Researcher: The target is an ImpA N-terminal domain-containing protein from Enterobacteriaceae, and the starting design is an 83-residue minibinder.

Target sequence: MSYTTERHLKTGNDPRSMPDYSSLREELAKLTHPARPDVNWGNVEKLALNLFDINGVELQTAAWYTLARAQQAGIQGFNEGMAILDALIRYQWSAMWPASAHARIEILSSLSKRLQQLFRTLSLHRADLLNSCA

Starting design: NTEGFELALELIDSALSEADQLAKRFTSVLEKLEASGGPSEEAREEAQEEVRQLLLEAIKTAREGFNMAAFVVDLQRAKKLAQ

How does the binder sit?

Modeller: It lays two helices against a helical surface. On its second helix, Leu55, Leu56 and Ile59 cover the area around target Ile89 and Leu85, while Phe66 meets target Phe78 and Phe119. Its first helix runs past target Leu130, Gln116 and Ile105. These structures and all effects on binding are computed, not measured, and may be mistaken.

Researcher: What does Asp20Asn do? The binder's aspartate, on the first helix, only grazes target Gln116.

Modeller: Predicted binding is essentially unchanged, so the start remains the working design. Asparagine finds no stable partner, which suggests that the charge here contributes little.

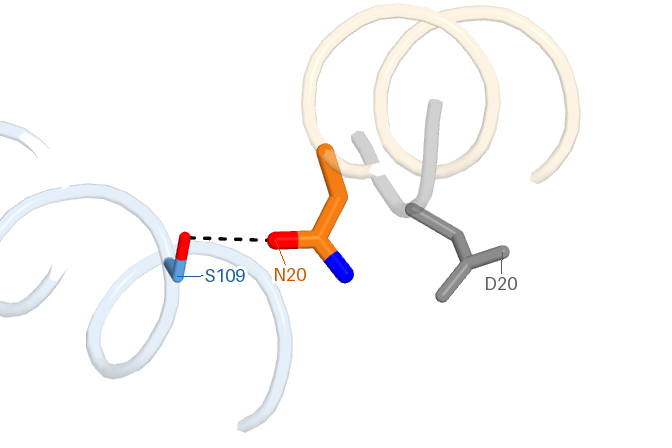
Asp20Asn near target Ser109, with the old binder overlaid on the new pose, the old side chain gray, the new one orange and the target blue. Dashes in these pictures mark polar contacts in a single prediction; a bond that most other predictions lack is treated as absent in the text.

Researcher: And Ile59Tyr, where the isoleucine rests against target Met82, Leu85 and Asp86?

Modeller: Predicted affinity decreases sharply, and isoleucine stays. The variant cannot be placed reliably on the target. A plausible explanation is that this patch suits a compact aliphatic group and cannot accommodate a large ring with a polar tip.

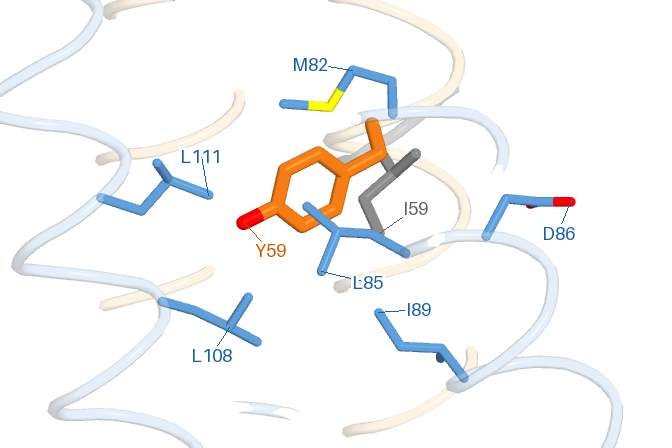
Ile59Tyr among target Met82, Leu85, Asp86, Ile89 and Leu108.

Researcher: Binder Leu30 lies against target His102. What happens with Leu30Arg?

Modeller: The variant ranks about level and is set aside. Arginine makes no lasting contact, so the leucine's touch on the histidine seems dispensable.

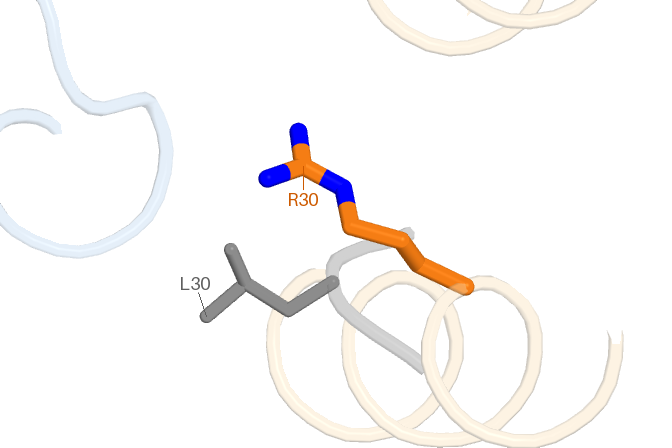
Leu30Arg, with the old binder overlaid on the new pose and no target residue near enough to draw.

Researcher: What about Ala62Leu? That alanine, on the second helix, just brushes target Phe78.

Modeller: It is predicted to bind better and becomes the working design. Leucine reaches target Ser112, and the pose shifts. Binder Asp13 gains a hydrogen bond to target Gln116, while binder Leu9 and Leu16 pick up target Arg120 and Ser112, respectively. Binder Phe5, Leu16 and Ile59 lose their respective contacts with target Leu130, Phe119 and Met82. The larger nonpolar side chain probably fills space that alanine leaves open, though the repositioning may also contribute.

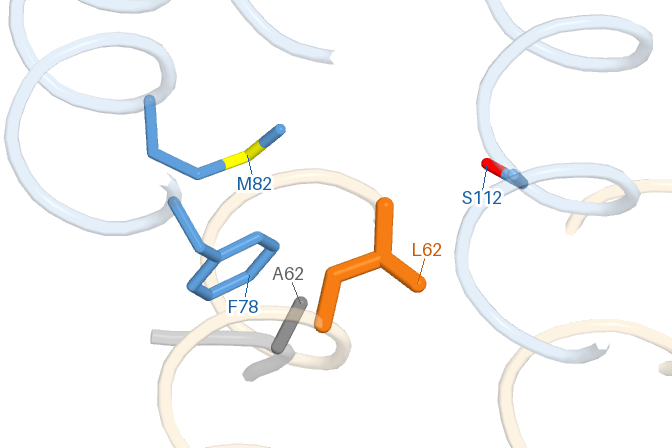
Ala62Leu with target Phe78, Met82 and Ser112.

Researcher: Binder Asn1 sits in a terminal loop without a regular partner. How does Asn1Gly fare?

Modeller: Predicted affinity hardly moves, so asparagine remains. Glycine has no partner either. Elsewhere, binder Phe5 gains target Arg126 and Ala127, and binder Asp13 loses its hydrogen bond, among other adjustments with no apparent net effect.

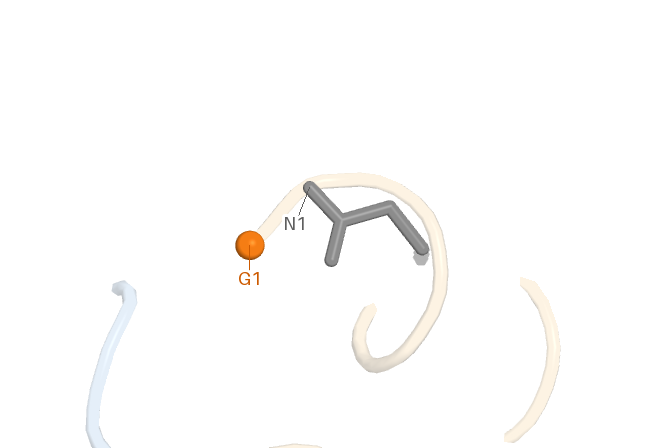
Asn1Gly, with the old binder superimposed on the new pose and no target residue within drawing range.

Researcher: And Gln48Leu? The glutamine hydrogen-bonds to target Trp93.

Modeller: The mutation is computed to be neutral and is not kept. Leucine's side chain cannot form hydrogen bonds, but its backbone makes one to the same tryptophan, which may be why the amide is not missed.

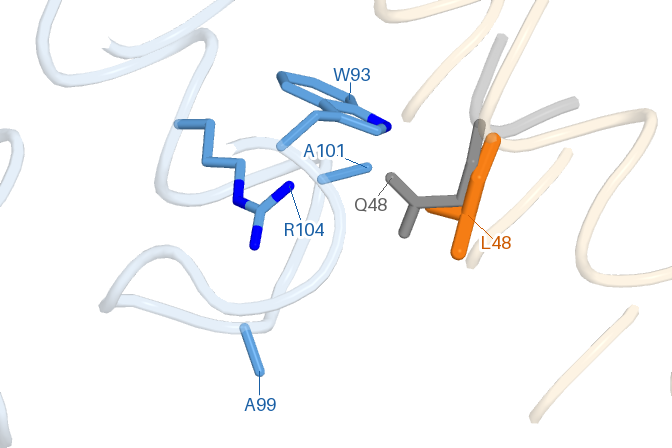
Gln48Leu beside target Trp93, Ala101 and Arg104.

Researcher: Binder Leu62 now sits against target Ser112. What does Leu62Lys do?

Modeller: It ranks far lower, and the working design keeps leucine. Lysine still touches the serine and even hydrogen-bonds to it, while several first-helix contacts rearrange. The likely cost is partly burying a charge near target Phe78 and Met82. A hydrogen bond seldom repays the removal of water from a charged group.

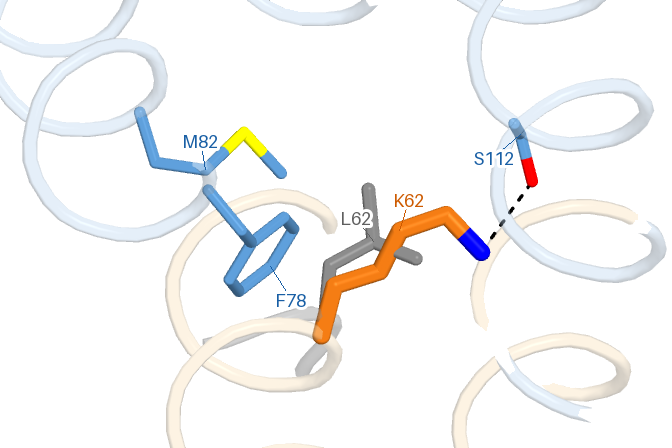
Leu62Lys with target Phe78, Met82 and Ser112.

Researcher: How about Leu55Met? This leucine nestles among target Ile89, Trp93, Arg104, Ile105 and Leu108.

Modeller: Predicted binding is about the same, so leucine stays. Methionine keeps those neighbours except target Ile105, which binder Phe26 picks up. A flexible nonpolar chain of similar size apparently serves equally well.

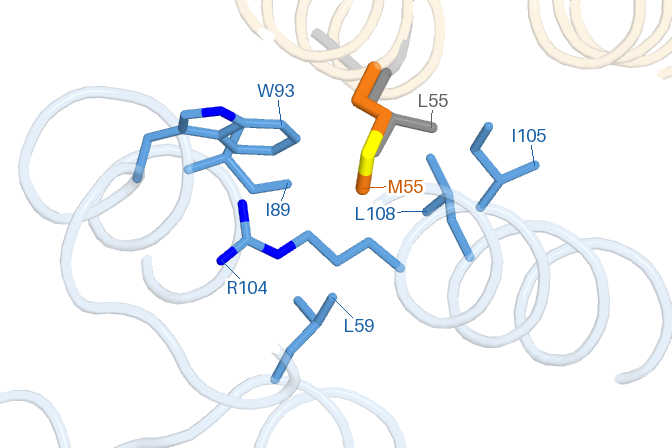
Leu55Met among target Ile89, Trp93, Arg104, Ile105 and Leu108.

Researcher: Binder Arg52 hydrogen-bonds to the backbone of target Ile89 and Arg90, and leans on target Arg90 and Trp93. What of Arg52Gln?

Modeller: It ranks alongside the working design and is not adopted. Glutamine preserves the backbone hydrogen bonds and the tryptophan contact. Donating hydrogen bonds therefore seems to matter more here than carrying a positive charge.

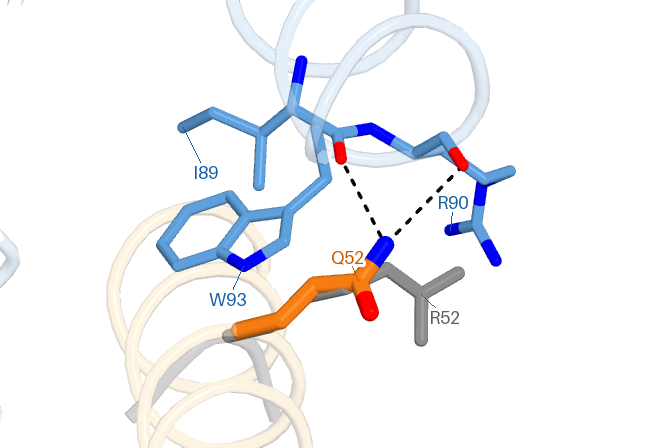
Arg52Gln with target Ile89, Arg90 and Trp93.

Researcher: And Ile59Lys? In the working design, the isoleucine touches target Leu85, Asp86 and Leu108.

Modeller: Predicted binding is greatly reduced, and the mutation is dropped. No dependable pose emerges. Although lysine could in principle pair with the aspartate, the surrounding leucines probably make a poor home for a charge. Together with tyrosine, this points to a need for a modestly sized nonpolar residue.

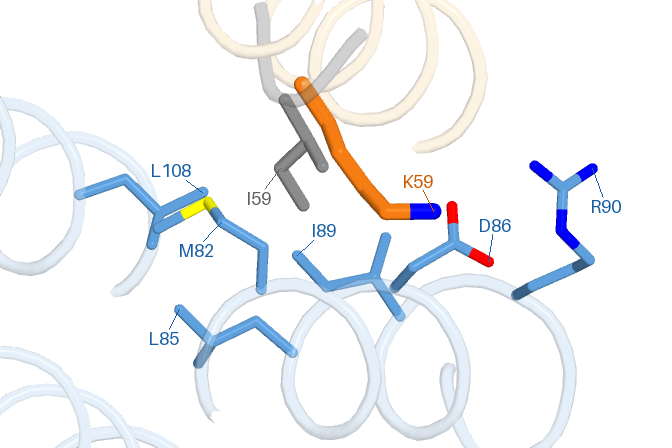
Ile59Lys laid onto the earlier design's pose, with target Met82, Leu85, Asp86 and Leu108.

Researcher: What does Asn1Ser do, given that the asparagine has no settled contact?

Modeller: There is no real change in predicted affinity, and the working design stands. Serine also stays free of the target, though binder Phe26 gains target Ile105. As with glycine, the terminus appears to matter little.

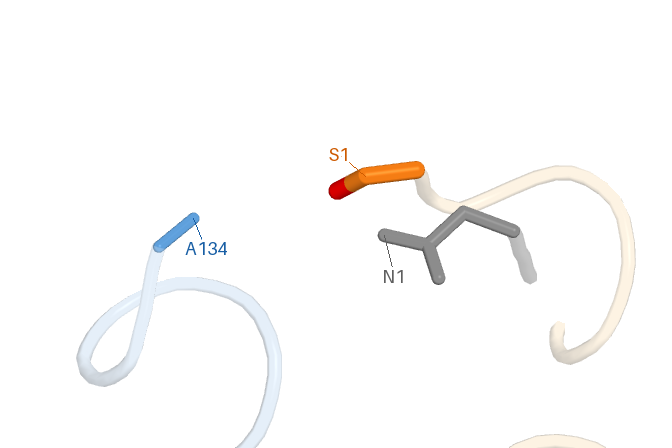
Asn1Ser near target Ala134, with the old binder overlaid on the new pose.

Researcher: Binder Ala70 touches target Ile75. How does Ala70Leu compare?

Modeller: It is predicted to bind about as well, and alanine is retained. Leucine meets the same isoleucine. Binder Ile59 regains target Met82, but the first helix loses some packing and binder Arg77 approaches the similarly charged target Arg126. These changes may offset each other.

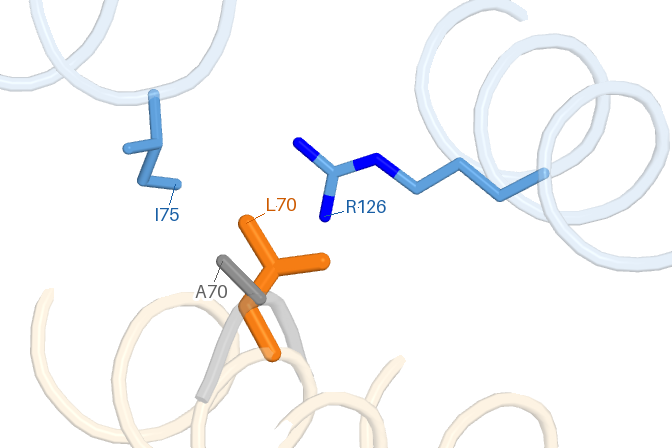
Ala70Leu with target Ile75 and Arg126.

Researcher: And Phe5Trp, where the phenylalanine currently rests on target Ser123?

Modeller: The ranking is practically unchanged, so phenylalanine stays. Tryptophan rests on the same serine, and its larger ring seems to find nothing extra to hold.

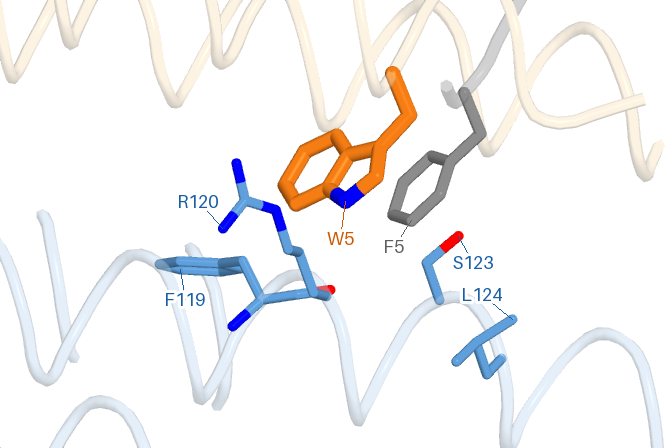
Phe5Trp near target Phe119, Arg120, Ser123 and Leu124.

Researcher: What about Arg52Asp, at the arginine that bonds to the backbone of target Ile89 and Arg90?

Modeller: This is computed to be strongly unfavorable, and arginine remains. The variant's placement is too uncertain to describe contacts. Aspartate is short and, unlike arginine or glutamine, cannot donate side-chain hydrogen bonds to backbone carbonyls. Its negative charge may also repel those oxygens.

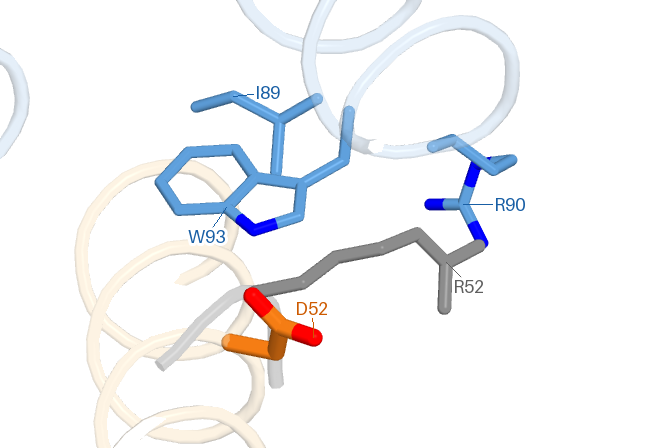
Arg52Asp with target Ile89, Arg90 and Trp93.

Researcher: Binder Leu16, on the first helix, contacts target Ser112 and Gln116. What happens with Leu16Ala?

Modeller: Predicted affinity increases, and the mutation joins Ala62Leu in the working design. Alanine keeps the glutamine contact. Binder Phe5 moves from target Ser123 to Ala127 and Leu130, and binder Leu9 gains target Leu124. Less bulk against these polar neighbours may let the helix settle better along its length.

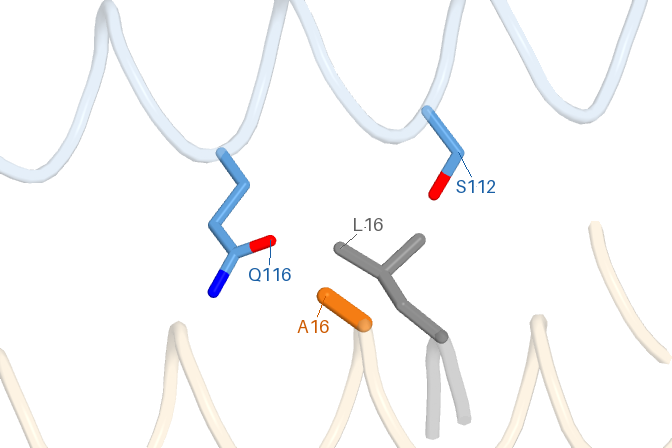
Leu16Ala beside target Ser112 and Gln116.

Researcher: Binder Asp74 forms a salt bridge with target Arg126. How does Asp74Asn do?

Modeller: Predicted binding is effectively unchanged, and aspartate is kept. Asparagine loses the bridge and finds no replacement. The pair probably adds little, as is common where water competes for both charges.

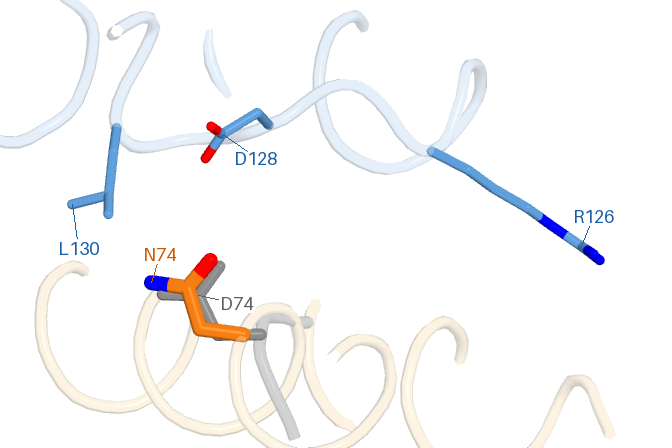
Asp74Asn near target Arg126, Asp128 and Leu130.

Researcher: And Phe26Ala? That first-helix ring lies against target Ile105.

Modeller: The variant ranks far higher and becomes the working design. Alanine still touches the isoleucine. Binder Glu34 gains a hydrogen bond to target His102, and binder Ile59 and Leu62 both reach target Met82. The ring may have been propping the binder away, so that removing it helps both helices seat.

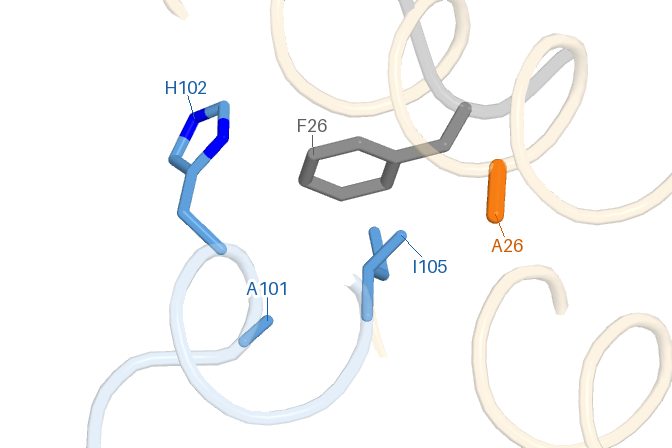
Phe26Ala with target Ala101, His102 and Ile105.

Researcher: Binder Leu9 lies across target Arg120 and Leu124. What does Leu9Ser do?

Modeller: Predicted affinity holds roughly steady, and leucine stays. Serine only skims target Arg120 and Ser123, and binder Phe5 loses target Arg126. The contacts do not explain why this thinner packing costs so little.

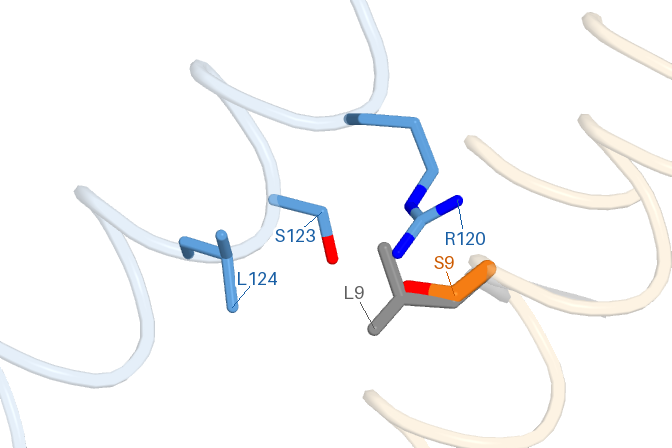
Leu9Ser near target Arg120, Ser123 and Leu124.

Researcher: What about Asp20Trp? The aspartate now makes glancing contact with target Ser109 and Lys113.

Modeller: It is computed to be neutral and is not carried forward. Even tryptophan finds no consistent partner. With the asparagine result, this suggests that the position lies outside the useful interface.

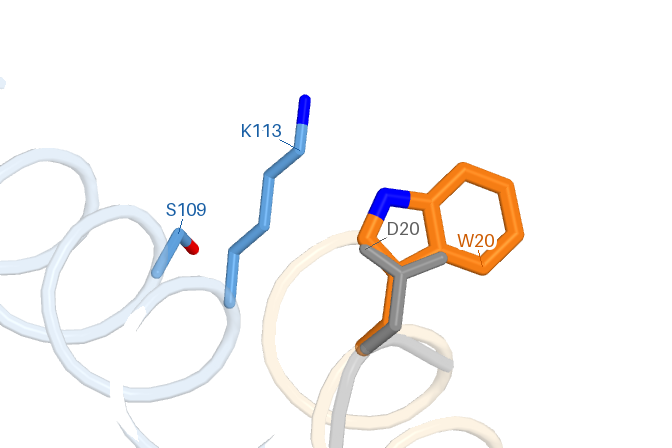
Asp20Trp near target Ser109 and Lys113, with the old binder overlaid on the new pose.

Researcher: Which design is best overall?

Modeller: The one carrying Leu16Ala+Phe26Ala+Ala62Leu. It is predicted to bind far better than the start, and its interface is modelled with confidence.

Final design: NTEGFELALELIDSAASEADQLAKRATSVLEKLEASGGPSEEAREEAQEEVRQLLLEAIKTLREGFNMAAFVVDLQRAKKLAQ

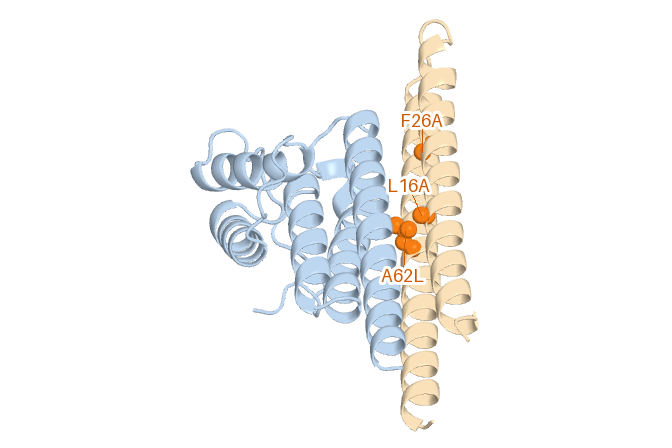
The whole final complex, with the target pale blue, the binder pale orange and the side chains changed by Leu16Ala+Phe26Ala+Ala62Leu as orange spheres.

Researcher: What does this target want from a binder?

Modeller: The predictions favor a nonpolar core along the binder's second helix. That means isoleucine at 59 against target Met82 and Leu85, leucine at 62 between target Met82 and Ser112, and leucine or methionine at 55 beside target Ile89 and Trp93. Binder Phe66 extends this surface to target Phe78 and Phe119, although no variant tests it. At binder position 52, they favor a hydrogen-bond donor long enough to reach the target backbone, such as arginine or glutamine.

On the first helix, they favor small side chains at 16 and 26, facing target Gln116 and Ile105. The substitutions at binder positions 1, 5, 9, 20, 30, 48, 70 and 74 make little predicted difference. The choices to avoid, by these predictions, are lysine at 59 or 62, tyrosine at 59, aspartate at 52, and the bulkier leucine at 16 and phenylalanine at 26.